Designing a minibinder for a Planctomycetota protein

The target is a phosphomevalonate dehydratase small subunit-like domain-containing protein from Planctomycetota, or possibly one domain of it.

Target sequence: MVKGRASGRALVCRAPFSFLGDVDMDTGEIIASGHERRGESIAGRVMIYPETKGSSSGCVVLMVLAKKGRQPAAIVLSKPADPNIVEGAIIAGVTLLCEPDEDLVASVPHGAVVEADAFEGLVRWLEPD

Starting binder: HLSDIEELLDLELNLSPEIKEKLMKMISYLAEEFGFTEEELEVIVRAIIRTVKEHAKDGADEESQNEYVEKFIKQQEKKLGYDFDEEEENQ

A model of the two together, with the target as the first chain:
């Protein structure tokens, strides 16, 4: 868990996410063929997905995206965070929350404006009804 | 310091001279191209070490470590893939 609070539009993915395979390192656009969110950028988003794959290579990608200002605002994982992505998030300045009490992949609407709060371990909807 | 990074690799892994040289070249490229600090580069190197040790548990031999590191290097070269051979440099 990387402490912080960050807001943005939720980018909800039902499958594990690979920074190495799924995203363009220059833009943060999801480019993987067949990805449910292909064409959307992770930049500034509150990413919500089950787990990260390819952690050592993905760590580099996340850190490069941060140098370009294309990092996500936050990463919210259903499962325990891999140590490499934790360290990458620290360096990239990305709020990281894992193992929330609620199944947020199922409950958070894709595109909703949310705040990830890694101090309290929860995600809040910020838009009114 | 890059020399501290090379010492860390020597302490934690058993890389062949050829693979270690390739890895150190890539680390230098990341530092120069993206302006990573020494501390940030150490994060990358420790991520590599951790992952190699996890994949190579129970006394992983030198070949297994070299294979993983070489795969990592190729993935990063491809991902950084501006390919100055075909397209200029960062077109």
């Amino acid at each position: 868990m990387v402490k912080g609070r960050a807001s943005g539009r939720a980018l909800v993915c039902r499958a594990p996410f690979s920074f190495l395979g799924d995203v363009d390192m220059d833009t943060g656009e999801i480019i993987a063929s067949g990805h449910e969110r292909r064409g959307e950028s992770i930049a500034g988003r509150v990413m919500i997905y089950p787990e990260t794959k390819g952690s050592s290579s993905g760590c580099v990608v996340l850190m490069v995206l941060a140098k370009k200002g294309r990092q996500p605002a936050a990463i919210v994982l259903s499962k325990p965070a891999d140590p490499n992505i934790v360290e990458g998030a620290i360096i990239a300045g990305v709020t990281l929350l894992c193992e929330p009490d609620e199944d947020l992949v199922a409950s958070v609407p894709h595109g909703a404006v949310v705040e990830a709060d890694a101090f309290e371990g929860l995600v809040r909807w910020l838009e009114p009804d | 310091h890059l020399s501290d990074i090379e010492e860390l690799l020597d302490l934690e892994l058993n890389l062949s001279p050829e693979i270690k040289e390739k890895l150190m070249k890539m680390i230098s490229y990341l530092a120069e191209e993206f302006g990573f600090t020494e501390e940030e580069l150490e994060v990358i190197v420790r991520a590599i070490i951790r992952t190699v040790k996890e994949h190579a548990k129970d006394g992983a031999d030198e070949e297994s470590q070299n294979e993983y590191v070489e795969k990592f290097i190729k993935q990063q070269e491809k991902k950084l893939g501006y390919d100055f051979d075909e397209e200029e440099e960062n077109q």

Every structure and outcome here is a computed prediction, and none comes from an experiment.

What happens when the binder takes I44E and T51Y together? I44 lies against the target's V60 and M63, while T51 touches its S56 and hydrogen bonds to its N84. Predicted affinity falls sharply, and no reliable bound arrangement emerges. A charge among nonpolar side chains or a ring in a tight polar site could each be responsible. The starting design remains the baseline.

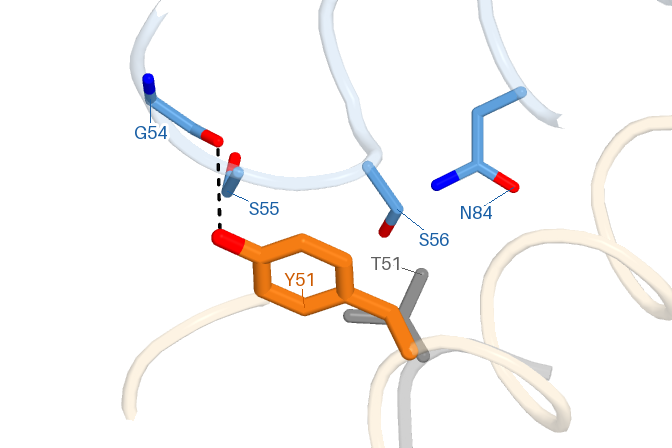
T51Y near the target's G54, S55, S56 and N84, with the old side chain gray, the new one orange and target residues blue. Only one of the repeated predictions is pictured each time, with dashes for its possible hydrogen bonds; the text follows the consensus of the predictions, so the two can differ.

How does Q76M fare? Q76, on the binder's fourth helix, hydrogen bonds to the target's S57 and touches its V60. Predicted affinity rises, and the edit joins the baseline. M76 gives up the hydrogen bond but contacts both M25 and V60 on the target, a greasy patch that probably suits methionine better than an amide.

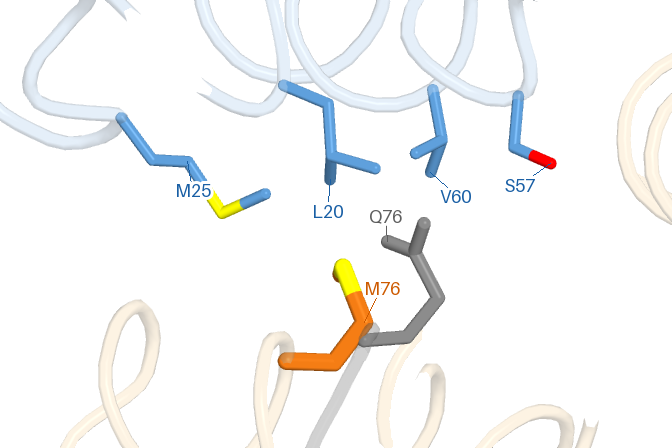
Q76M with the target's L20, M25, S57 and V60.

What about F34H with I44T? F34 rests on the target's V64 and K68, and I44 on its V60 and M63. Predicted affinity hardly moves, so neither edit is kept. H34 only grazes V64 and K67, and T44 holds V60 alone. The binder's L30 and F36 pick up contacts with the target's V60, which may compensate.

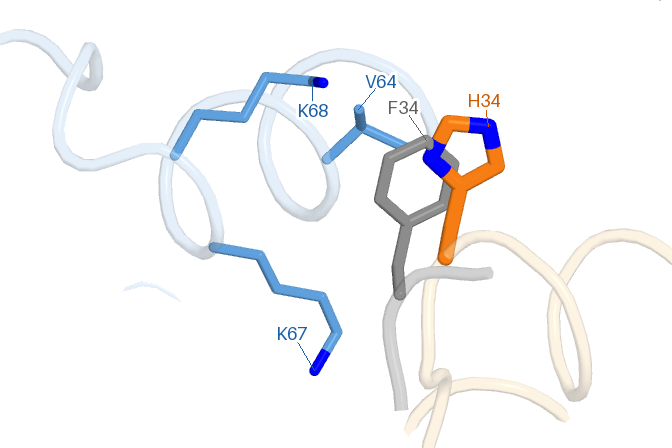
F34H with the target's V64, K67 and K68.

What follows from F36L and Y68F? F36, in a binder loop, covers the target's M63, V64 and K67, while Y68 just brushes its S57. Predicted affinity falls, and the baseline stands. L36 reaches only K67, and F68 makes no lasting contact. Lost cover over M63 and V64 is a plausible cause, though this step cannot separate the edits.

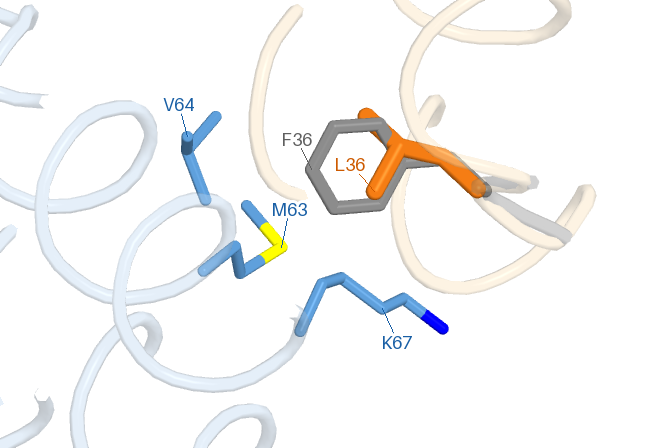
F36L with the target's M63, V64 and K67.

Where does A47F lead? A47, on the binder's third helix, touches the target's N84. The edit lowers predicted affinity and is dropped. F47 reaches the target's S56, C59, E87 and G88, but the binder's E40 loses its packing against M63 and I91, and its V43 loses M63. The ring seems to gain contacts at its neighbours' expense.

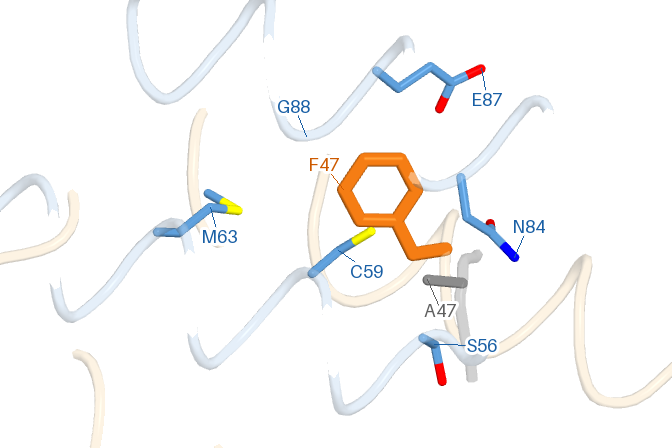
A47F with the target's S56, C59, M63, N84, E87 and G88.

What do I48V and V52A do? I48 skims the target's S57, and V52 has no regular partner on the target. Predicted affinity rises, and both edits carry forward. Their own contacts are unchanged, but the binder's Y68 gains a hydrogen bond to the target's S57, and its F72 gains contact with V60. The smaller side chains may let the binder's helices settle differently.

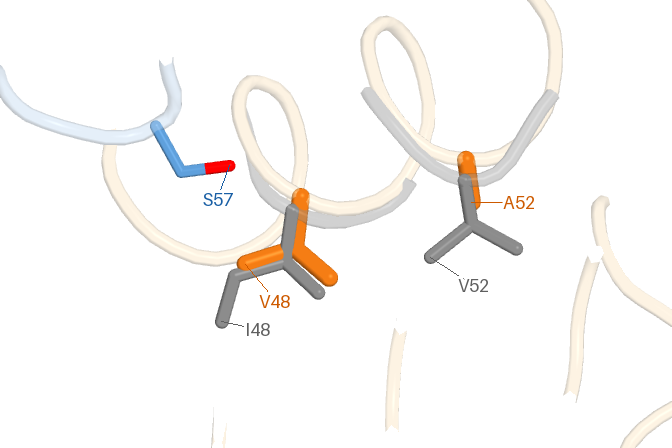
I48V and V52A with the target's S57.

How does the combination A47I, T51D and Y68F compare? On the target, A47 touches N84, T51 touches S55 and hydrogen bonds to S57 and N84, and Y68 hydrogen bonds to S57. Predicted affinity stays about level, leaving the baseline in place. I47 meets S56, C59, N84 and E87, D51 hydrogen bonds to S56 and N84, and F68 grazes S56. The binder's E40 and V43 again shed contacts, so gains and losses may cancel.

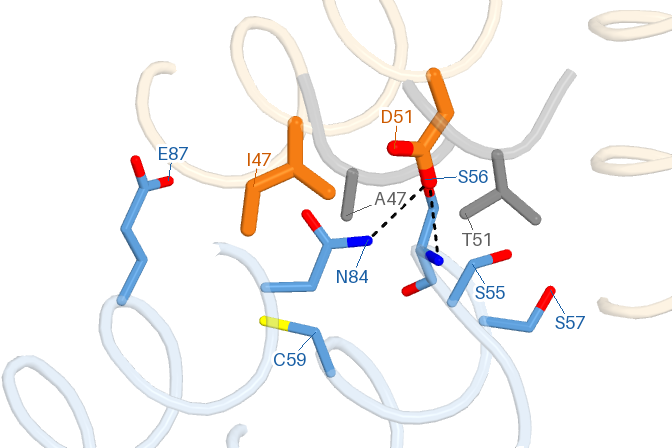
T51D and A47I with the target's S55, S56, S57, C59, N84 and E87.

What if A47F is paired with L80F? A47 sits against the target's N84, and L80 against its M25. There is no clear change in predicted affinity, and neither edit stays. F47 spans the target's S56, C59, M63, N84 and G88, and F80 adds V64, while the binder's V43 loses M63 and E87. Either L80F or the updated baseline could account for the milder response to A47F.

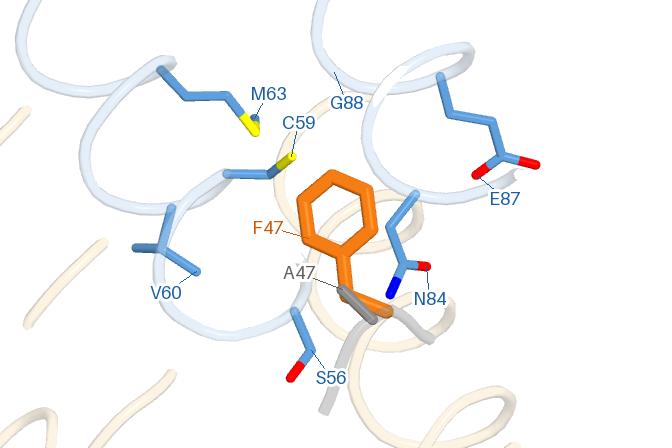
A47F with the target's S56, C59, V60, M63, N84, E87 and G88.

What comes of F36D, I44V and R50K? F36 and I44 together cover the target's V60, M63, V64 and K67. R50 touches its P83, hydrogen bonds to N84 and forms a salt bridge with E87. Predicted affinity falls steeply, with no dependable model of the complex, and all three are discarded. Aspartate cannot replace a ring's nonpolar surface, and lysine offers fewer hydrogen bonds than arginine, but the blame cannot be assigned.

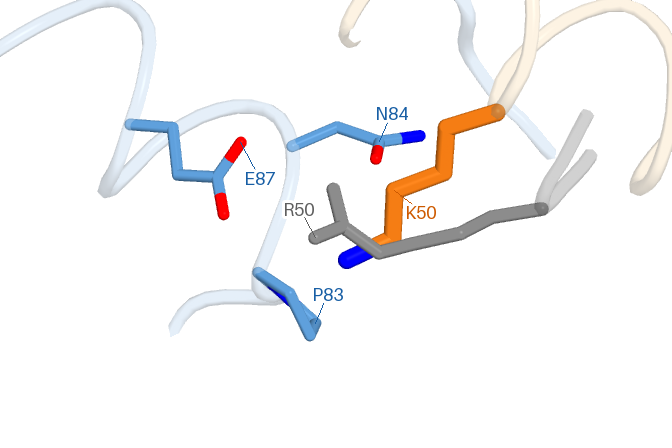
R50K, laid onto the baseline's pose, with the target's P83, N84 and E87.

How do T51D and L80F work as a pair? T51 contacts the target's S55, S57 and N84, and L80 its M25. Predicted affinity holds steady, so the baseline does too. D51 hydrogen bonds to S55, S56 and N84, and F80 touches M25 and V64. The cost of partly burying a charge may offset the new bonds.

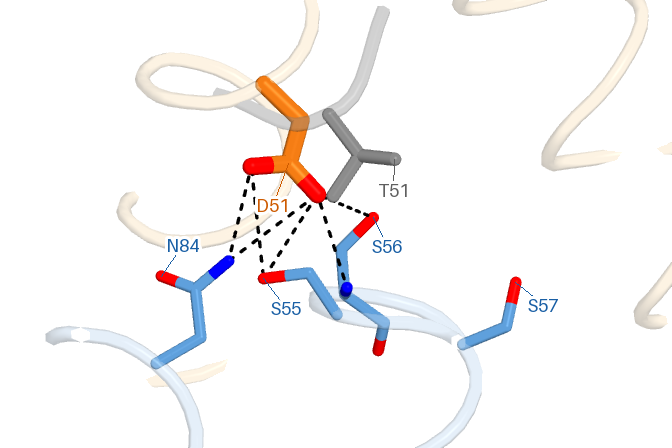
T51D with the target's S55, S56, S57 and N84.

And L80F alone, replacing the leucine that touches the target's M25? Predicted affinity is essentially unchanged, and the edit is not adopted. F80 again adds the target's V64, while the binder's T51 and Y68 lose hydrogen bonds to its S57. The site appears to accept a ring without rewarding it.

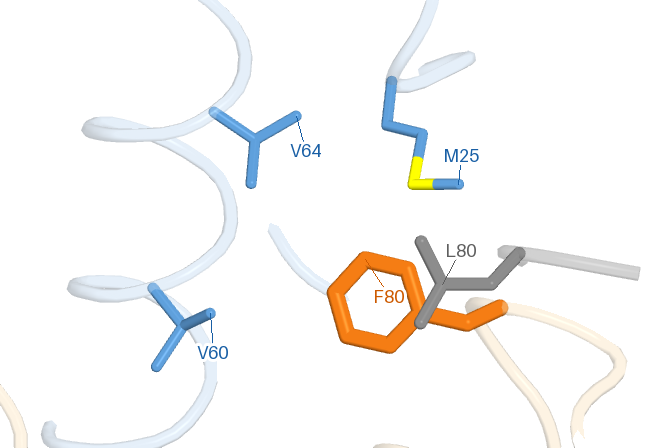
L80F with the target's M25, V60 and V64.

What is the effect of E33K, I44V and D85S? Of the three original residues, only I44 steadily touches the target, at V60 and M63. This step raises predicted affinity and becomes the baseline. V44 keeps both contacts, while K33 and S85 stay off the interface. The binder's L30, G35 and E39 gain contacts with the target's V60, K67 and I91 respectively, although its T51 loses several. Reduced negative charge or a subtle repositioning may help, but no edit can be credited alone. Valine's acceptance here suggests that F36D or R50K drove the earlier collapse.

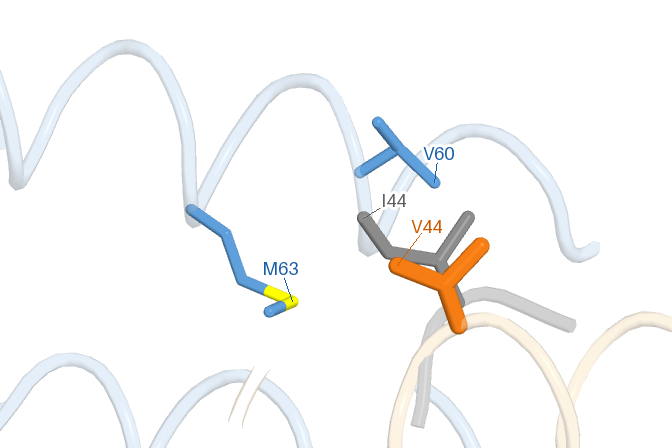
I44V with the target's V60 and M63.

What does S3P change? S3, in the binder's first helix, has no stable contact with the target. Predicted affinity remains much the same, and serine stays. P3 also makes no contact, and proline is often tolerated at the start of a helix.

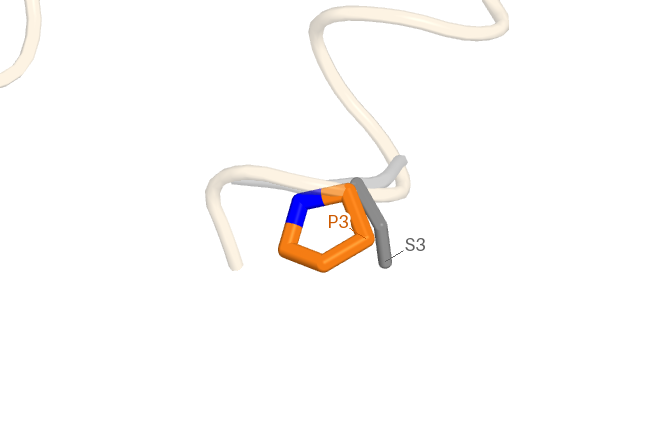
S3P, with no target residue close enough to draw.

How does F34M compare, given that F34 lies on the target's V64 and K68? Predicted affinity falls, so phenylalanine is retained. M34 keeps only V64, and the binder's V43 loses the target's I91. A flat ring may fit here better than a flexible chain, which would also agree with histidine's tolerance alongside I44T.

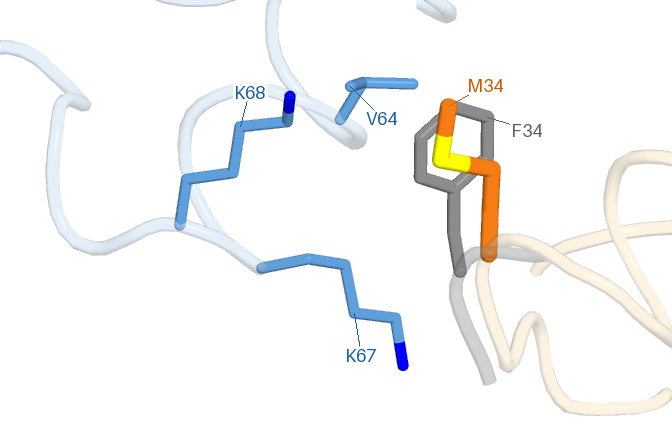
F34M with the target's V64, K67 and K68.

What results from L30R? L30, on the binder's second helix, touches the target's V60. A large fall in predicted affinity leaves the baseline as it is. R30 finds no lasting partner on the target. A long, charged side chain probably suits this nonpolar spot poorly and may also disturb the binder's own packing.

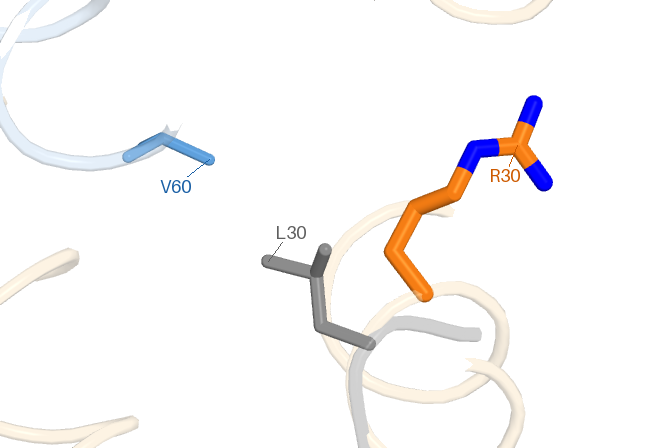
L30R with the target's V60.

What about A47F with Q75K? A47 touches the target's N84, while Q75 touches its L20 and hydrogen bonds to S55 and S57. Predicted affinity neither rises nor falls appreciably, and the pair is set aside. F47 contacts S56, C59, V60, M63 and N84, but K75 keeps only L20, and the binder's F72 loses V60. This looks like another even trade.

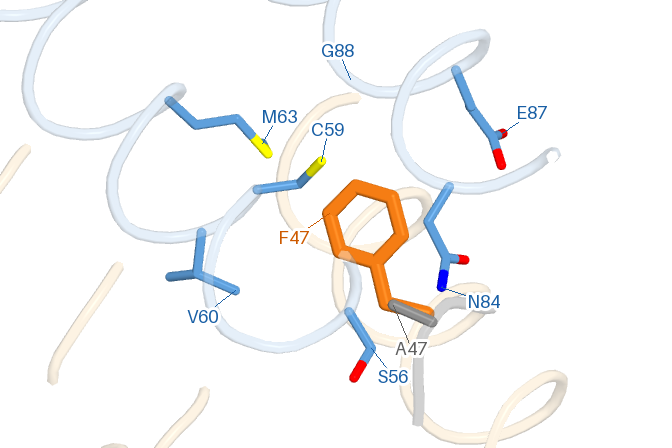
A47F with the target's S56, C59, V60, M63, N84, E87 and G88.

The best design overall carries E33K, I44V, I48V, V52A, Q76M and D85S. Its predicted affinity is far above that of the start, and its interface is modelled with confidence.

Final binder: HLSDIEELLDLELNLSPEIKEKLMKMISYLAEKFGFTEEELEVVVRAVIRTAKEHAKDGADEESQNEYVEKFIKQMEKKLGYDFSEEEENQ

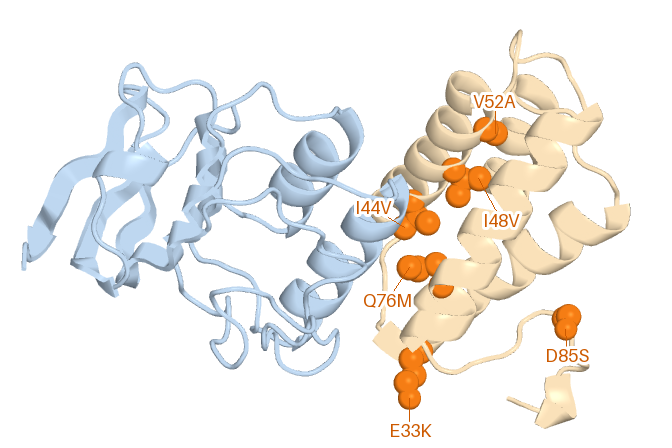
The final complex, with the target pale blue, the binder pale orange and side chains that differ from the start as orange spheres.

The predictions favor nonpolar cover over the target's M25, V60, M63 and V64. On the binder, that means leucine at 30, phenylalanine at 34 and 36, a compact branched residue such as valine at 44, methionine at 76, and leucine or phenylalanine at 80, supported by V43 and F72.

Polar contacts surround this patch. The binder's E40 pairs with the target's K67, and its R46 and R50 with E87. Its T51 and Q75 hydrogen bond to the target's serines at 55 to 57, and its K79 to the backbone of L20 and V23. Not all of these were varied, and none alone. A small polar residue appears to suit binder position 51, and smaller side chains at 48 and 52 are favored as a pair.

The predictions argue against arginine at binder position 30 and methionine at 34, and, from combined edits only, against acids at 36 or 44, leucine at 36, lysine at 50 and tyrosine at 51. Alanine is enough at 47, where larger side chains touch more of the target but never raise predicted affinity.